The target is a FlgN family flagellar biosynthesis protein from Tatumella.

Target sequence: MSKADLVRTLCTELLADRQHLHAINAILSAQRQAILTYAQSELDELNQQLMQHYRQLHQHARQRIAGLQLLGLPAAPQGMTQLLAELPEGARQPLQSAWQEMTERLQHCQQANSHNQQLIEMQYDILQNSLPATGEGLSWLYQPGPHA

Starting binder sequence: PSLPRLRRIKKYAMLQVKLKELYNELIEAIANGASDEVIEKLEKRIIITMIKRAVVKAEEQGGEKQKSKVIIEALRKFGSLLDDEEVEEVVNA

Computed backbone of the complex, before any changes:
């Protein structure tokens, strides 16, 4: 594989990762709604979809680290920054913008996921405060089931 | 509800909190270029945590028989990804 082919592959994967992060953000928004409406089966399905996208990000990150090493660049985010700065003018700005977008979206994914965690913790705390002896309100943590 | 049922409901909710914590650790590890070993360990922890949630839900819906079915299916689907200790953890979920 030529140096140019390797660089092209890394840039193609960068653009694909933007789509994975878009999907992850959409999944996290759907999870928020599932949490708010107590749709536990939907939440579980969304957890599985989320994992599939994170595994793709991991595969591309592995290939990026290996590719940067082959190019003699740091095997770290700084190596990608250096690589993109060396691109011809016509390609440089769009790909630098995509790399910055990827970084920002990763941070947004973490924030959205943390907000969903806080919602679940809040619902649990409210339930504990309203269920002294019977615990009947806890049934809403599950899909309508045989114990209703 | 019975004490066992209350315990299951609490465990189900706390496993979702743990799952969210693991997802935050995973995306951070990917973003920072952590080693494959670190990332794969987090992925396995997430898979096991999702299995534990499915087991709790199954036990609530159909008792020990349904729980056993979910454990067997989880090992069929994910067992090749897990080491012996992790498989033991799933079997004992």
């Amino acid at each position: 594989m030529s140096k140019a082919d390797l660089v092209r592959t890394l840039c193609t994967e960068l653009l694909a990762d933007r789509q994975h992060l878009h999907a992850i953000n959409a999944i996290l928004s759907a999870q928020r709604q599932a949490i708010l409406t107590y749709a536990q089966s939907e939440l579980d399905e969304l957890n599985q979809q989320l994992m599939q996208h994170y595994r793709q990000l991991h595969q591309h990150a592995r290939q990026r680290i290996a590719g940067l090493q082959l190019l003699g660049l740091p095997a770290a985010p700084q190596g990608m920054t250096q690589l993109l700065a060396e691109l011809p003018e016509g390609a440089r700005q769009p790909l630098q913008s995509a790399w910055q977008e990827m970084t920002e979206r990763l941070q947004h994914c973490q924030q959205a996921n943390s907000h969903n965690q806080q919602l679940i913790e809040m619902q649990y705390d409210i339930l504990q405060n309203s269920l002294p002896a019977t615990g009947e309100g806890l049934s809403w943590l599950y899909q309508p089931g045989p114990h209703a | 509800p019975s004490l066992p049922r209350l315990r299951r409901i609490k465990k189900y909710a706390m496993l979702q909190v743990k799952l969210k914590e693991l997802y935050n650790e995973l995306i951070e590890a990917i973003a920072n270029g952590a080693s494959d070993e670190v990332i794969e360990k987090l992925e396995k922890r997430i898979i096991i945590t999702m299995i534990k949630r499915a087991v709790v839900k199954a036990e609530e819906q159909g008792g020990e028989k349904q729980k056993s079915k979910v454990i067997i299916e989880a090992l069929r689907k994910f067992g090749s990804l897990l080491d012996d200790e992790e498989v033991e953890e799933v079997v004992n979920a």

All structures and binding effects described here are computed predictions, not measurements.

## Variant 1

Does I27W undermine the predicted binding of the starting minibinder, the first template?

Result: Yes, predicted binding weakens. In helix 1, binder I27 rests against target Y54, L106 and Q110. Tryptophan also reaches target L21, L57, C109 and N113, but the binder shifts and loses backbone hydrogen bonds to target Y142. The ring may be too bulky for the original fit.

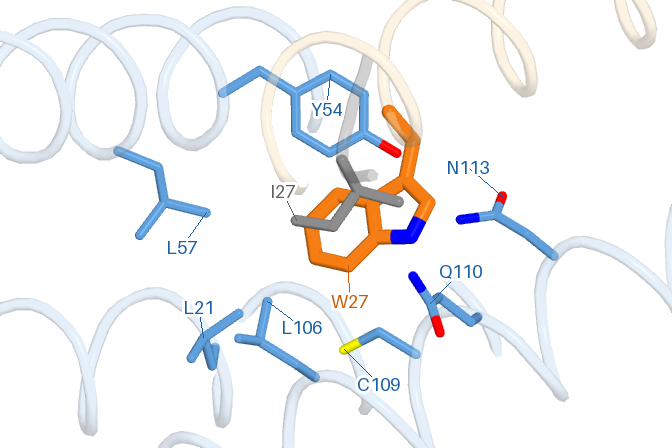
I27W, with the old side chain gray, the new one orange and target residues including Y54, L106 and Q110 blue. Only one of the repeated predictions is pictured each time, with dashes for its possible hydrogen bonds; some don't hold up in repeat predictions, and the text doesn't count them.

## Variant 2

With L26D and Q61W, would the binder be expected to lose grip?

Result: Yes, its predicted grip loosens sharply. Binder L26 in helix 1 lies against target M51 and Y54, while Q61 in helix 2 grazes target H147. The variant cannot be placed reliably. A charge on that hydrophobic patch is plausibly costly, but neither edit is tested alone.

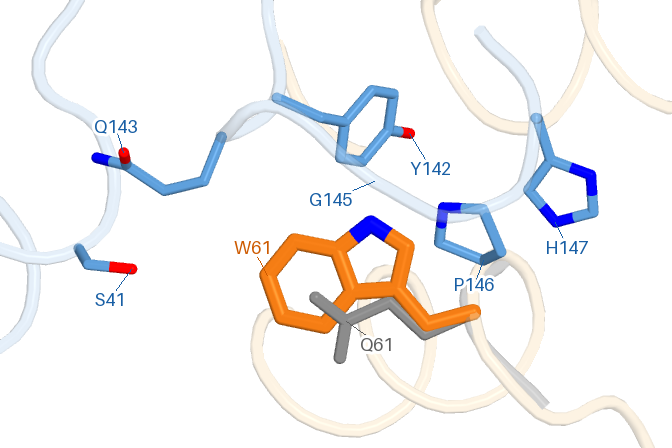
Q61W, laid onto the template's pose, near target S41, Y142 and H147.

## Variant 3

True or false: I9V with Q61V changes predicted binding very little.

Result: False; predicted binding deteriorates greatly. Binder I9 in helix 1 meets target L138 and Y142, and the shorter valine might weaken that packing. With no trustworthy model of the complex, and binder Q61 also replaced, the cause stays open.

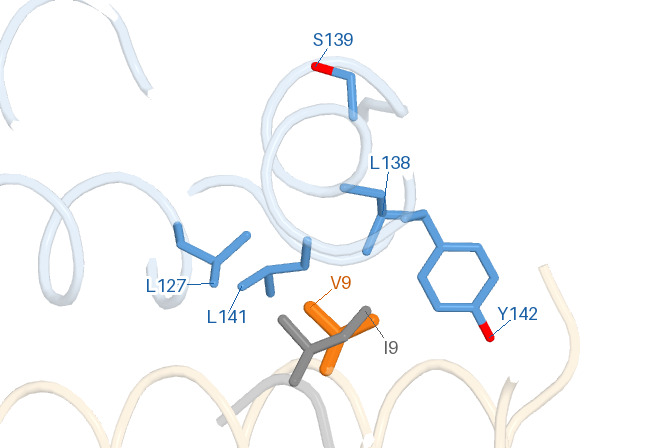
I9V near target L127, L138 and Y142.

## Variant 4

What is the likely effect of R53M?

Result: A predicted gain in binding, and this variant becomes the template. Binder R53 in helix 2 forms a salt bridge with target D44, which methionine only brushes. Binder I30 gains contact with target Y54, while contacts with target G135 and Y142 are lost. These changes do not readily explain the gain.

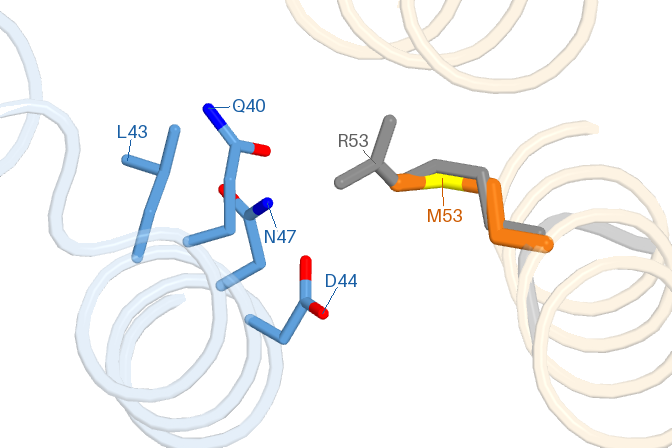
R53M near target Q40, D44 and N47.

## Variant 5

Do K10L and K20H undermine what the template does well?

Result: No, they are predicted to build on it, and both enter the template. In helix 1, leucine keeps binder K10's contacts with target L127 and L131 and adds Y124 and Q128, a largely nonpolar patch. Histidine gives up binder K20's contacts with target Q31 and I120 but hydrogen-bonds more extensively with target N113 and touches N116. Either edit could be responsible.

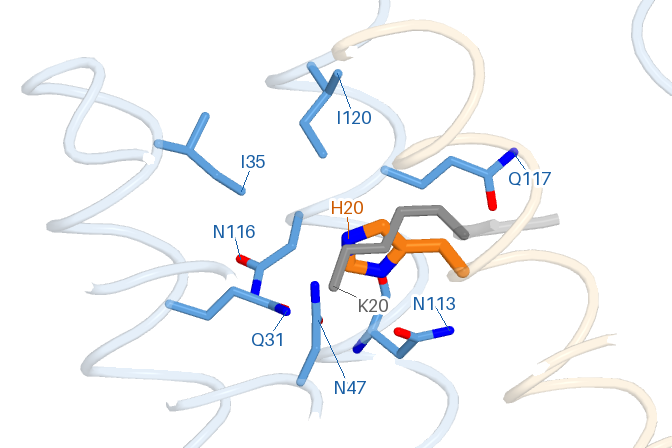
K20H near target Q31, N113, N116 and Q117.

## Variant 6

Would a variant with L10G and I27L lose grip on the target?

Result: No, its predicted grip stays about the same, and neither edit is kept. Glycine loses most of binder L10's packing, while leucine at 27 still meets target Y54, L106 and Q110. New packing by binder N24 and A31 may compensate, or L10 may contribute little.

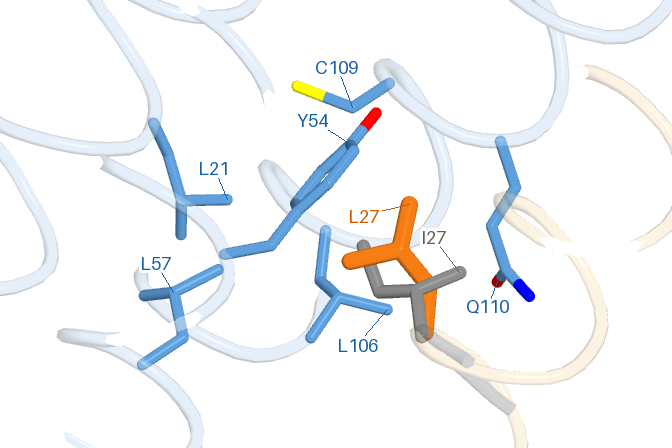
I27L near target Y54, L106 and Q110.

## Variant 7

True or false: K11L changes predicted binding very little.

Result: True, and the template stands. Binder K11 in helix 1 only skims target W140 and L141, and leucine finds no lasting contact, suggesting a peripheral position.

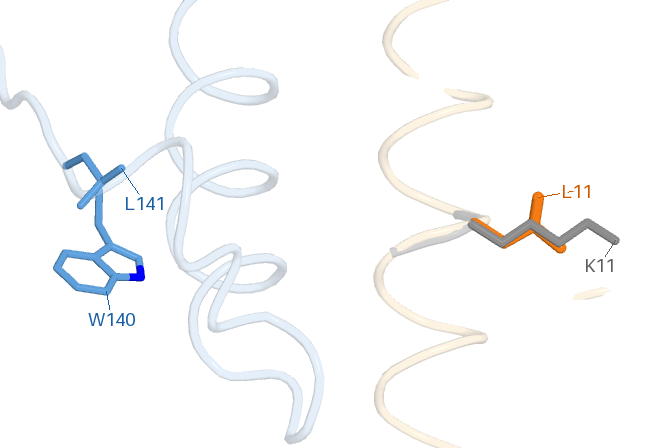
K11L near target W140 and L141.

## Variant 8

What is the likely effect of K11M with V17E?

Result: No real change is predicted, and neither edit is kept. Methionine settles against target L141. In helix 1, glutamate retains binder V17's contacts with target Q117, I120 and E121 but brings a like charge near E121. Binder E21 no longer sits close to that charge, which may offset the cost.

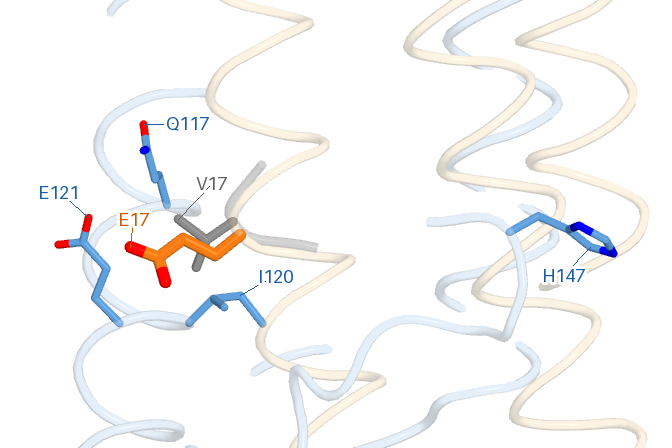
V17E near target Q117, I120 and E121.

## Variant 9

Do Y23I and D36E undermine the template's predicted binding?

Result: No, the variant is predicted to keep pace, and the template stands. In helix 1, isoleucine loses binder Y23's hydrogen bond to the target N47 backbone and its contact with L50, but packs against target M51 and Y54, which may suffice. In helix 2, glutamate preserves binder D36's links to target H58 and R62.

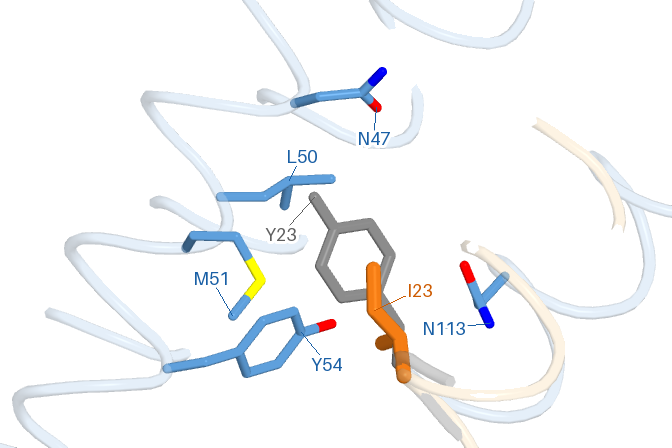
Y23I near target N47, L50, M51 and Y54.

## Variant 10

If the M53R variant were made, would it lose grip?

Result: No, its predicted grip tightens, and it becomes the template. Binder M53 hardly reaches target N47, whereas arginine restores the salt bridge to target D44 and hydrogen-bonds to the Q40 backbone. The opposite edit is favored in variant 4, so arginine's value may depend on the intervening edits at 10 and 20.

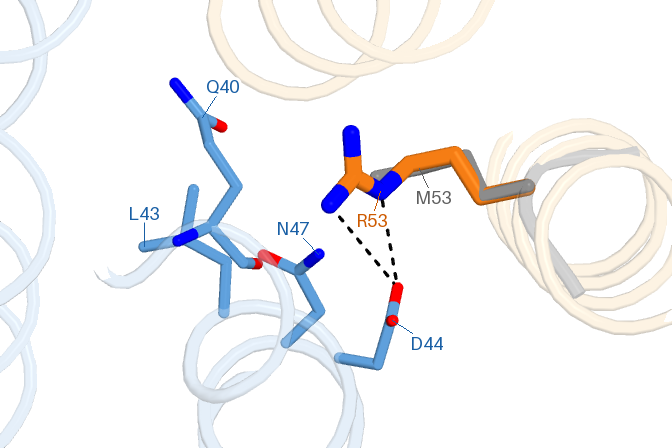
M53R near target Q40, D44 and N47.

## Variant 11

True or false: D36E alone changes predicted binding very little.

Result: True, so the template keeps D36. Both acids hydrogen-bond to target H58 and form a salt bridge with target R62. This site appears to tolerate either length.

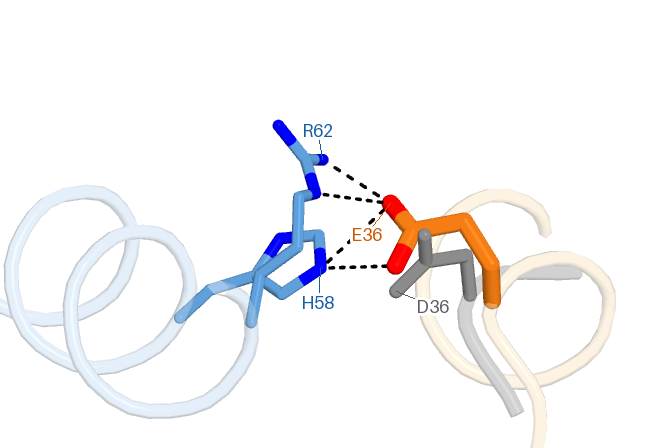
D36E near target H58 and R62.

## Variant 12

What is the likely effect of M50S?

Result: A large predicted loss in binding. Binder M50 in helix 2 lies across target N47, Q48 and M51, while serine makes no stable contact. A small polar side chain probably cannot cover this stretch of target helix as the long, flexible methionine does.

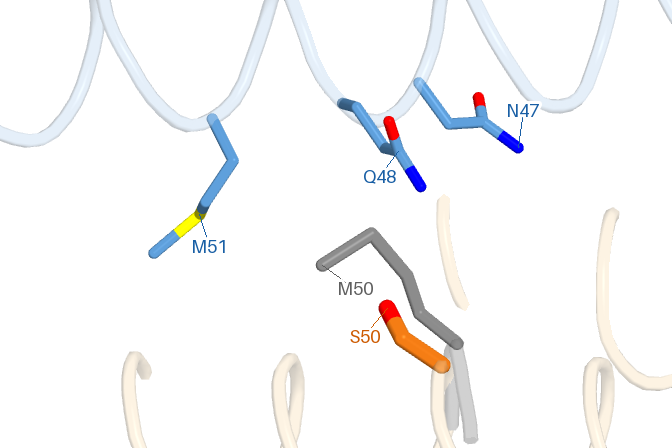
M50S near target N47, Q48 and M51.

## Variant 13

Does H20L undermine what the template does well?

Result: No, predicted binding keeps pace, though the edit is not kept. Binder H20's hydrogen bonds to target N113 disappear, the binder shifts, and leucine nestles against target L50, Y54 and N113. Hydrophobic packing seems to substitute for the polar contacts.

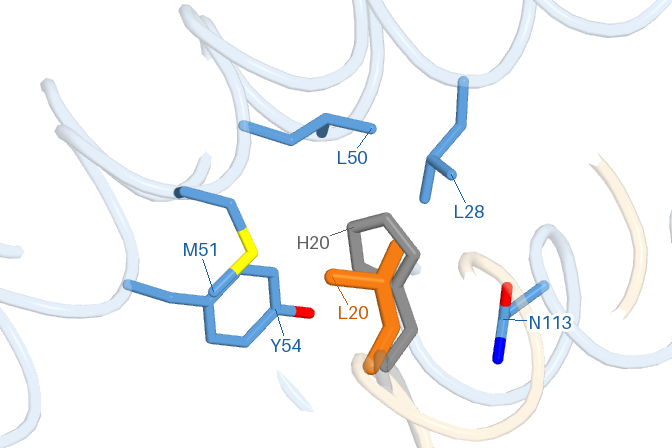
H20L, with the template laid onto the new pose, near target L50, Y54 and N113.

## Variant 14

With I9K and E43D, would the binder lose grip?

Result: Yes, its modelled grip loosens. Binder I9 now packs against target L127, which the charged lysine scarcely touches. In helix 2, aspartate still contacts target H58 but loses binder E43's hydrogen bond to it and the packing on target M51, perhaps because it is shorter. The two effects cannot be separated.

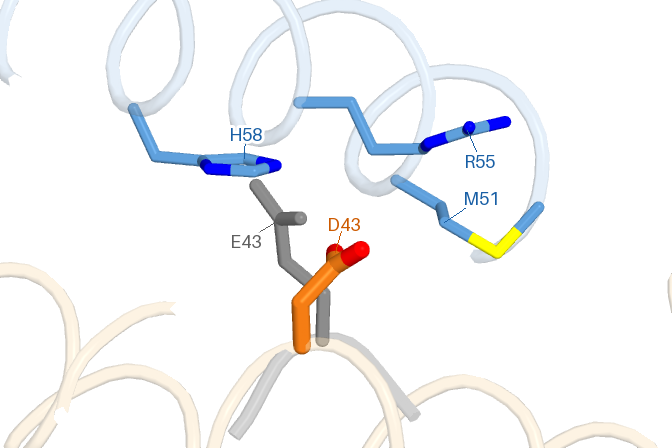
E43D near target M51, R55 and H58.

## Variant 15

True or false: L81F changes predicted binding very little.

Result: True, and the template is unchanged. Binder L81 in helix 3 just grazes target R55, and phenylalanine holds no consistent contact, so the larger ring apparently has little to engage.

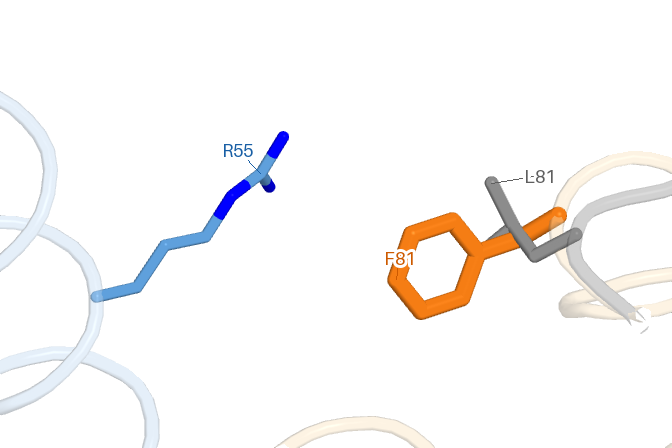
L81F near target R55.

## Variant 16

What is the likely effect of H20D?

Result: A predicted loss in binding. Aspartate keeps a backbone hydrogen bond to target N113 and adds a bond to the Q117 backbone, but loses histidine's side-chain bond to N113 and its packing on N116. Since leucine is tolerated here, the cost may come from partly burying a negative charge.

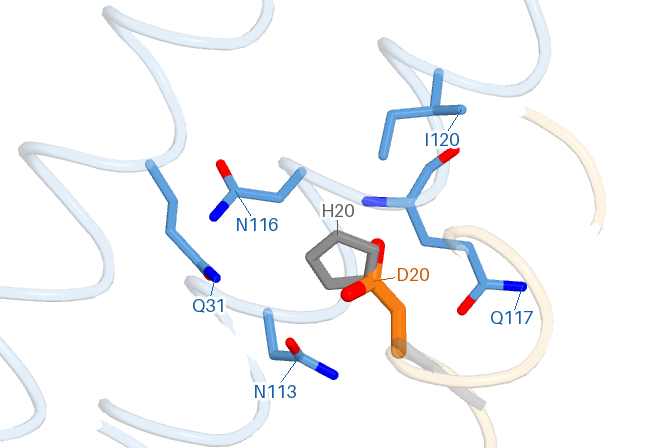
H20D near target N113, N116 and Q117.

## The overall best design

Variant 10 is the best of the series and is predicted to bind far better than the start, from which it differs only by K10L and K20H.

Final sequence: PSLPRLRRILKYAMLQVKLHELYNELIEAIANGASDEVIEKLEKRIIITMIKRAVVKAEEQGGEKQKSKVIIEALRKFGSLLDDEEVEEVVNA

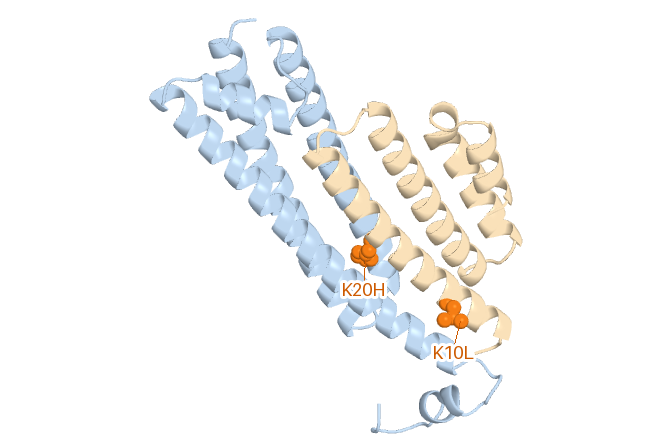
The final complex, with the target pale blue, the binder pale orange and the K10L and K20H side chains as orange spheres.

## What this target wants

The predictions favor an interface carried by binder helices 1 and 2. In helix 1, they favor leucine at 10, against target Y124, L127 and L131, together with histidine at 20, against target N113. Neither appears indispensable: leucine serves about as well at 20, and glycine at 10 is tolerated alongside I27L. Hydrophobic side chains at binder 23, 26 and 27 cover target Y54.

In helix 2, the predictions favor a long nonpolar side chain at 50, where methionine spans target N47, Q48 and M51. Either acid at binder 36 suits target H58 and R62. With L10 and H20 in place, arginine is preferred at 53, opposite target D44.

The predictions argue against serine at binder 50, tryptophan at 27 and aspartate at 20. They also disfavor L26D with Q61W, I9V with Q61V, and I9K with E43D, although no single edit in those pairs can be blamed.